# Shaping a nanobody against a carboxypeptidase regulatory-like domain

A lysine on one of the target's helices marked this site, with an acidic side chain and two aromatic rings of the starting nanobody gathered around it. The target was a carboxypeptidase regulatory-like domain-containing protein from Burkholderiales. Nothing was measured in the laboratory: all structures and binding effects were computed.

Target: MAPNRRGIRGLAGAMLAAGLLLGSAAQAQSESALPTVQKSGAVEYLSGGIGLDESTAIKSASRHWPLSLVFSVQAAGKAEFASDVKLEIRDAKGAVVLETTASGPFLLAKLAPGSYSLRASLAGKTLDRKVQVKAGSSARVELVWPAGTNQGQS

Starting nanobody: QVQLQESGGGLVQAGGSLRLSCAASGHTSSIEIVGWFRQAPGKEREFVGAIYVFWNVKSYADSVKDRFTISRDNAKNTVYLEMNNLKPEDTAVYYCAATHRLIYELYKQELYDYWGQGTQVTVSS

Folding the sequences together gives this model.
Amino acid sequence: MAPNRRGIRGLAGAMLAAGLLLGSAAQAQSESALPTVQKSGAVEYLSGGIGLDESTAIKSASRHWPLSLVFSVQAAGKAEFASDVKLEIRDAKGAVVLETTASGPFLLAKLAPGSYSLRASLAGKTLDRKVQVKAGSSARVELVWPAGTNQGQS
Amino acid sequence: QVQLQESGGGLVQAGGSLRLSCAASGHTSSIEIVGWFRQAPGKEREFVGAIYVFWNVKSYADSVKDRFTISRDNAKNTVYLEMNNLKPEDTAVYYCAATHRLIYELYKQELYDYWGQGTQVTVSS
Repeated sequence: MAPNRRGIRGLAGAMLAAGLLLGSAAQAQSESALPTVQKSGAVEYLSGGIGLDESTAIKSASRHWPLSLVFSVQAAGKAEFASDVKLEIRDAKGAVVLETTASGPFLLAKLAPGSYSLRASLAGKTLDRKVQVKAGSSARVELVWPAGTNQGQS
Repeated sequence: QVQLQESGGGLVQAGGSLRLSCAASGHTSSIEIVGWFRQAPGKEREFVGAIYVFWNVKSYADSVKDRFTISRDNAKNTVYLEMNNLKPEDTAVYYCAATHRLIYELYKQELYDYWGQGTQVTVSS
């Protein structure tokens, strides 16, 4: 049983391992790379972006979403994007409107205009932020944990 | 296709502050990352810090992380390097660099496609 030869496909950060000097071509990013839209109550959201295709799709989609979150850990000279962040969003009345664990370092949420409190936890460390969502615009929030946060578990 | 121009360099006393600008022109909408590098006389060019332009995620060299801050002005296609508590060892030509690629090893200068001409920063004791 011989394995089928496949074209070279790059993952995020992966070098193209093209064995051929000819025929290597950058593939166009697919719109189908966007993570599936999910719901938490009435709030639509999506999360992902571990791979290059997904991160590019989320970036392109984000201009049409009221709230965009990015999660990272400080690292000298490198990007350390974080996944599996536990996220809770409360409205101005204190009611939870979104509660999820982000499957990748990016999350888009379709929130009605208003004031919200974000609580994000990574490896037991919590960050809090307040955000305003305005009609017709996109809020972009970066949540950054201190260096070493995503090292080890307990 | 992309042209970068640094400005804001000059002479400053130790302990002082300076803000450098990196203005981008040309095909700027696809720039993913802007980095700052510096080169002191007789030394190799070294990483200072970088920003993912869209996500506003930043990373710095350990030698500057508590003194330097990178920010951006989306409306002006400009990235800034705010340098505080300057030391004589910060004396160098400062370069901004940019790439269209999403890279993760931000310190690797060979991964940046476009470079400015540099601006001199001199910190006197």

Residues are numbered sequentially along each chain, not by an antibody scheme. The binder's Glu32, in CDR1, formed a salt bridge with that lysine, target Lys59. CDR2 reached across the helix and neighbouring strands, while CDR3 paired its backbone with the target loop from Ala75 to Ala79. Each step changed the working design, meaning the best one so far.

## 1. Trp55→Tyr + Tyr104→Phe

After Trp55→Tyr + Tyr104→Phe, the binder was predicted to bind far more loosely, and the pair was dropped. Trp55 in CDR2 had lain against target Ile58, Lys59, Val70, Phe106 and Arg140. Tyr104 in CDR3 had rested on target Phe81 and shared a backbone hydrogen bond with Ala79. The variant had no reliable pose. A smaller ring may have underfilled the broad patch beneath Trp55, but the two changes could not be separated.

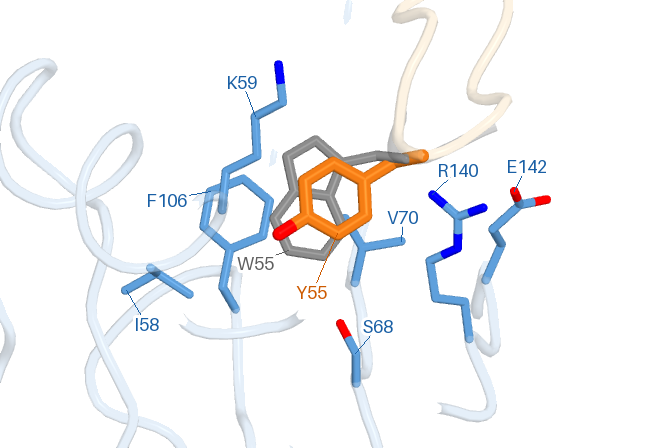
Trp55→Tyr near target Ile58, Lys59, Val70, Phe106 and Arg140, with the old side chain gray, the new one orange and target residues blue. Here and below, any dashes link polar atoms that lie close in one sampled model; the text counts only contacts that most of the models share.

## 2. Phe54→Ile

Against the working design, Phe54→Ile came out far weaker in the prediction and was discarded. The CDR2 phenylalanine had leaned on target Lys59 and Arg140, whose long side chains suit a flat ring. With isoleucine, no convincing complex emerged. It is just as hydrophobic, so its shorter reach or its branching next to the backbone was the likelier problem.

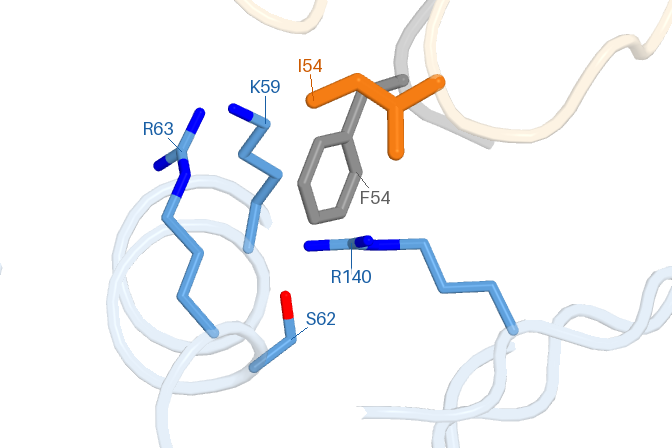
Phe54→Ile beside target Lys59, Ser62, Arg63 and Arg140.

## 3. Leu102→Glu

The Leu102→Glu variant was expected to bind more strongly and became the working design. In CDR3, the leucine had packed against target Leu52. The glutamate only grazed target Leu52 and Ser55, and binder Trp55 lost its contact with target Ile58. These contacts did not explain the gain, though an acid could plausibly suit a helix bearing Lys59.

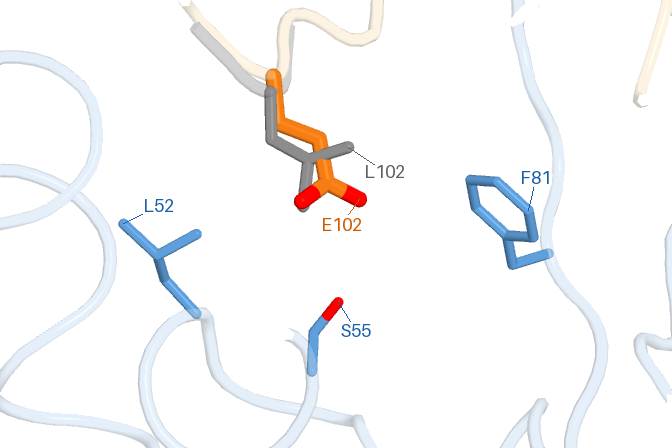
Leu102→Glu with target Leu52, Ser55 and Phe81.

## 4. Lys58→Thr

Lys58→Thr lowered the predicted affinity, so the lysine stayed. Neither residue at this CDR2 position touched the target consistently, leaving no direct explanation. Threonine may have altered how the loop held its neighbours.

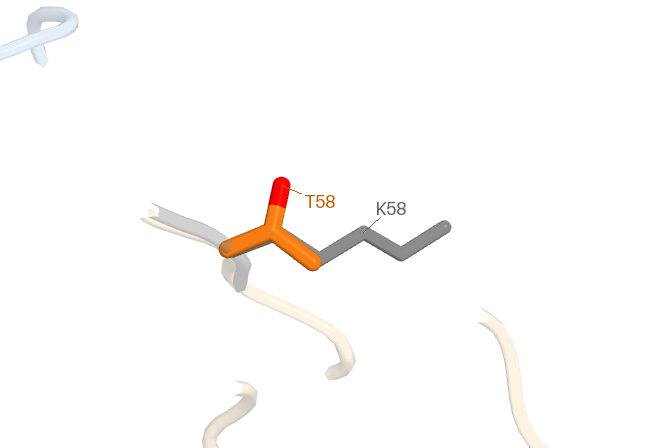
Lys58→Thr, with no target residue close enough to be drawn.

## 5. Tyr107→Pro

Tyr107→Pro probably made a much worse binder and was rejected. This CDR3 tyrosine had lain against target Gly77 and Lys78, with a backbone hydrogen bond to Gly77. The variant could not be placed with any certainty. Proline removes the aromatic ring, lacks an amide hydrogen and restricts the backbone, any of which could have upset the pairing of the loops.

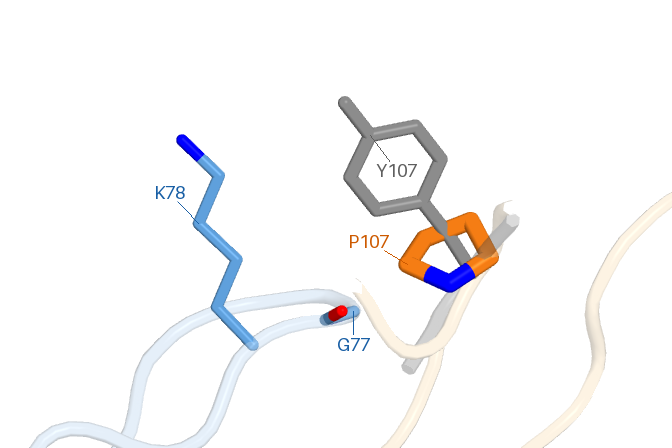
Tyr107→Pro, laid onto the earlier design's pose, beside target Gly77 and Lys78.

## 6. Tyr104→Trp

Under Tyr104→Trp, the modelled interaction was strongly disfavoured, and tyrosine was kept. Tryptophan preserved the backbone hydrogen bond to target Ala79 and the packing on Phe81, and even added packing against Ala79. The contacts therefore did not account for the loss. The larger ring may simply have been awkward to accommodate.

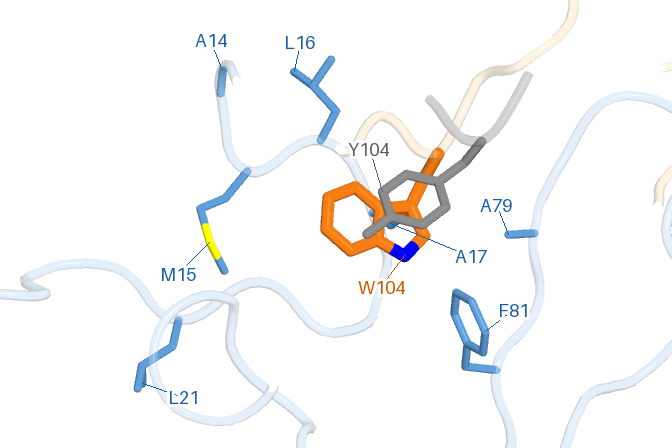
Tyr104→Trp with target Ala79 and Phe81, along with Ala14, Met15, Leu16, Ala17 and Leu21.

## 7. Phe54→Asn + Tyr107→Phe

After Phe54→Asn + Tyr107→Phe, predicted binding was far looser, and neither change was retained. Phe54 had packed against target Lys59 and Arg140, its backbone now also hydrogen-bonding to Arg140, while Tyr107 had held Gly77 and Lys78. No dependable pose remained. Trading a ring for a small amide looked more drastic than losing a hydroxyl, but neither was tested alone.

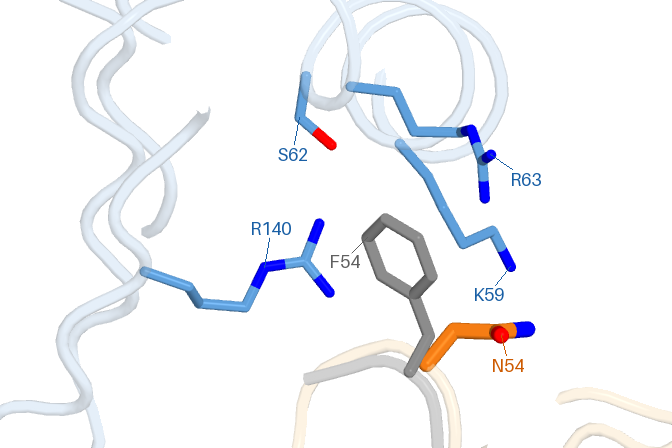
Phe54→Asn near target Lys59, Ser62, Arg63 and Arg140.

## 8. Tyr52→Leu + Phe54→Leu

Tyr52→Leu + Phe54→Leu was computed to bind tighter than the working design and replaced it. In CDR2, the binder's new Leu52 covered target Ala79 and Phe81 as tyrosine had, a natural fit for a nonpolar patch. Leu54 still met target Lys59 and Arg140 but lost the backbone hydrogen bond to the arginine. Elsewhere, binder Leu106 gained packing on target Gly77, and binder Val57 left Phe81. This step alone could not show which leucine helped.

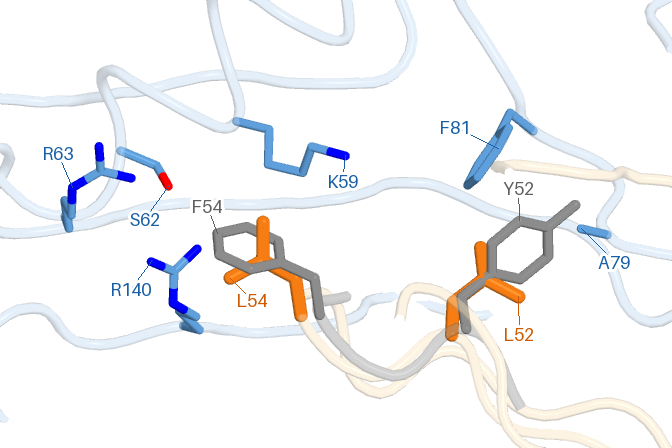
Tyr52→Leu + Phe54→Leu with target Ala79, Phe81, Lys59 and Arg140.

## 9. Glu32→Arg + Leu54→Val

The Glu32→Arg + Leu54→Val variant was expected to bind much less strongly and was set aside. It yielded no trustworthy pose. Arginine put a positive charge where glutamate had paired with target Lys59, and valine shortened the side chain lying against Lys59 and Arg140. Either repulsion or poorer packing could have been responsible.

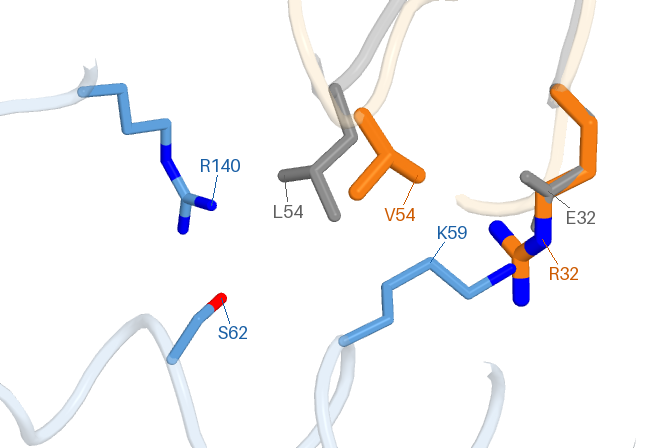
Glu32→Arg + Leu54→Val, laid onto the earlier design's pose, near target Lys59, Ser62 and Arg140.

## 10. Leu54→Phe

Leu54→Phe raised the predicted affinity and was carried forward. The restored ring packed on target Lys59 and Arg140, as leucine had, and the backbone hydrogen bond to Arg140 returned. The design now differed from that of step 3 only by Tyr52→Leu. That change thus appeared to have driven the gain in step 8, with Leu54 merely tolerated.

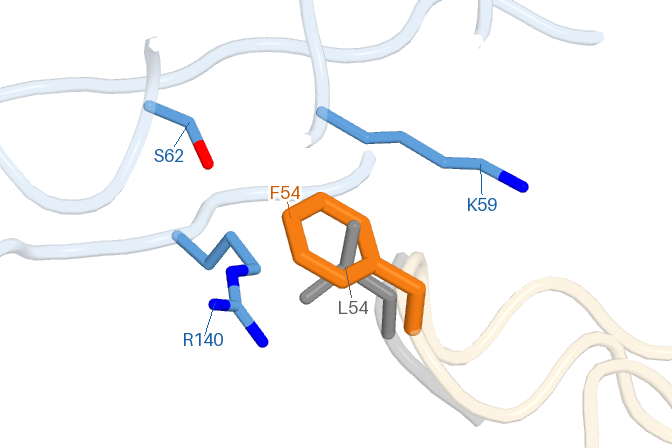
Leu54→Phe against target Lys59, Ser62 and Arg140.

## 11. Tyr104→Ser

Tyr104→Ser was probably about neutral for predicted binding, and the working design kept tyrosine. Serine gave up the packing on target Ala79 and Phe81 but preserved the backbone hydrogen bond to Ala79. This suggested that the ring added little, although tryptophan had shown that the backbone bond alone was no guarantee.

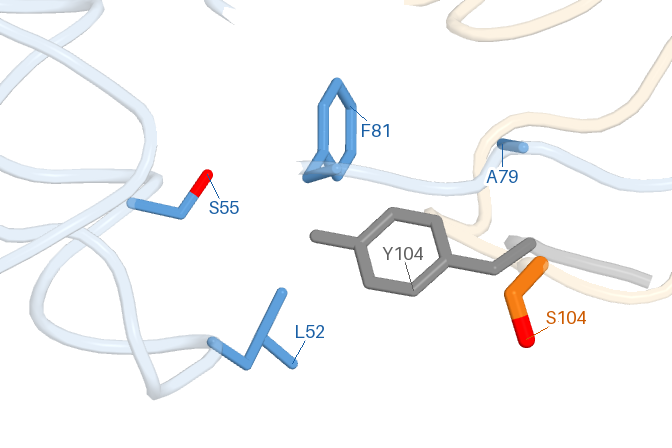
Tyr104→Ser with target Leu52, Ser55, Ala79 and Phe81.

## 12. Leu52→Asn

Under the binder's Leu52→Asn, the computed interaction was disfavoured, so leucine remained. Asparagine is similar in size but polar, and it made no lasting contact where leucine had covered target Ala79 and Phe81. Contacts that the working design had acquired also vanished: binder Trp55 with target Ser68, Tyr104 with Ala79 through packing, and a salt bridge from Glu102 to Lys59. Nonpolar packing here seemed to steady the wider interface.

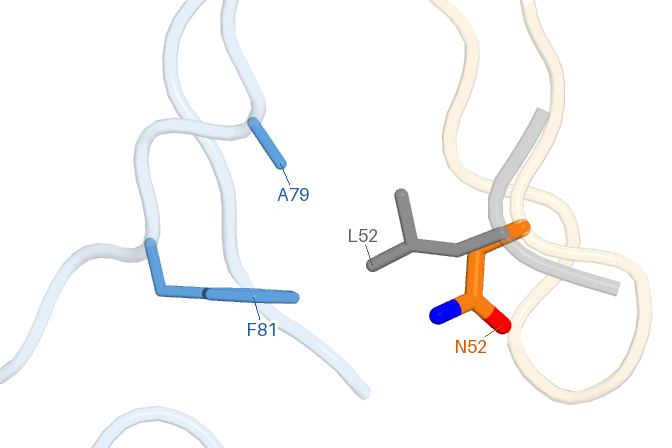
Binder Leu52→Asn beside target Ala79 and Phe81.

## 13. Ser59→Glu

After Ser59→Glu, the binder was predicted to hold more loosely, and the change was dropped. This CDR2 serine had hydrogen-bonded to the backbone of target Ala75, Gly77 and Lys78. Glutamate bonded to Ala75, Ala76 and Gly77 and packed along the loop as far as Gln74. However, the backbone bond from binder Tyr60 to target Gly77 disappeared, as did Glu102's packing on target Leu52. The longer side chain may have pushed the close-fitting backbones apart.

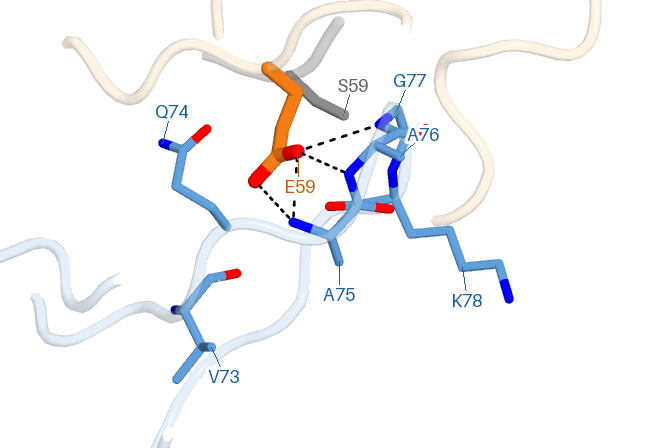
Ser59→Glu along the target segment from Val73 to Lys78.

## 14. Phe54→Gln

Set against the working design, Phe54→Gln was far weaker in the model and was discarded. Glutamine still touched target Lys59, added a hydrogen bond to its backbone and kept the backbone bond to Arg140, but no longer packed on the arginine. Binder Trp55 also left target Ser68, and Glu102 lost its packing on target Leu52 and its hydrogen bond to Ser55. A polar bond apparently could not replace a broad nonpolar surface.

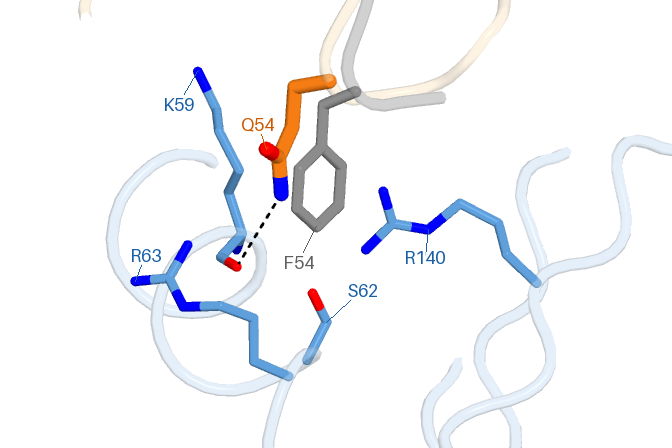
Phe54→Gln near target Lys59, Ser62, Arg63 and Arg140.

## 15. Asn56→Thr + Tyr104→Asp

The Asn56→Thr + Tyr104→Asp variant was expected to bind less strongly and was not adopted. In CDR2, threonine kept asparagine's hydrogen bond to target Glu142 but lost the packing there. Asp104 kept the backbone bond to target Ala79 without packing on Ala79 or Phe81. Binder Lys58 gained a salt bridge to Glu142, while Trp55 left target Ser68 and Glu102 left Leu52 and Ser55. Since serine had been tolerated at 104, aspartate's charge or the threonine was more suspect than the missing ring.

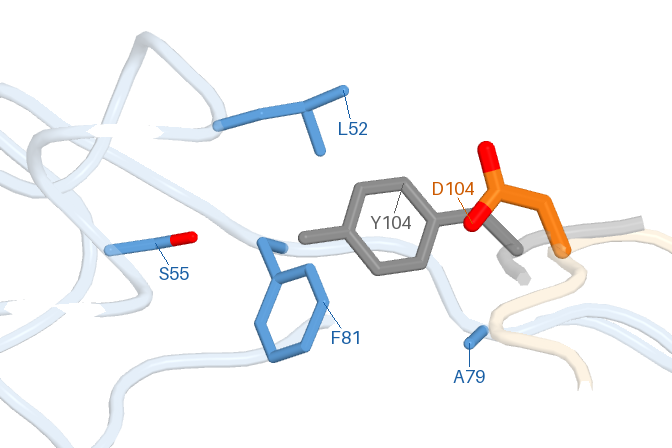
Tyr104→Asp with target Leu52, Ser55, Ala79 and Phe81.

## The final design and what the target wants

The best design was that of step 10, carrying Tyr52→Leu + Leu102→Glu. It was predicted to bind far better than the start, with a well-defined interface.

Final nanobody: QVQLQESGGGLVQAGGSLRLSCAASGHTSSIEIVGWFRQAPGKEREFVGAILVFWNVKSYADSVKDRFTISRDNAKNTVYLEMNNLKPEDTAVYYCAATHREIYELYKQELYDYWGQGTQVTVSS

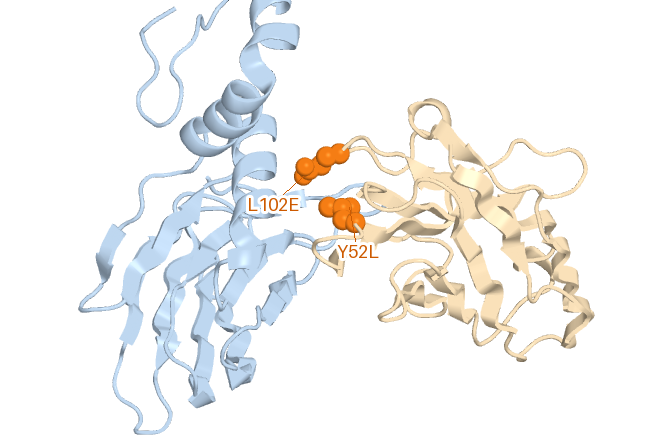
The final complex, with the target pale blue, the binder pale orange and the side chains that differ from the start as orange spheres.

The predictions favoured acids around target Lys59. Binder Glu32 and Glu102 both ended in salt bridges with it, and Glu102 also met target Leu52 and Ser55. In CDR2, they favoured a compact hydrophobe at 52 over target Ala79 and Phe81, and phenylalanine at 54 against Lys59 and Arg140. Trp55 spanned target Ile58, Lys59, Ser68, Val70 and Phe106, and Asn56 bonded to Glu142, though neither was changed alone.

The target loop called for a close backbone fit, with a small serine at binder 59 and main-chain bonds from Tyr60, Leu106 and Tyr107 to target Gly77, and from position 104 to Ala79. Tyrosine and serine served about equally at 104.

The models argued against isoleucine or glutamine at binder 54, asparagine at 52, threonine at 58, glutamate at 59, tryptophan at 104 and proline at 107. A positive charge at 32 also looked unpromising, although it was only tried in a pair.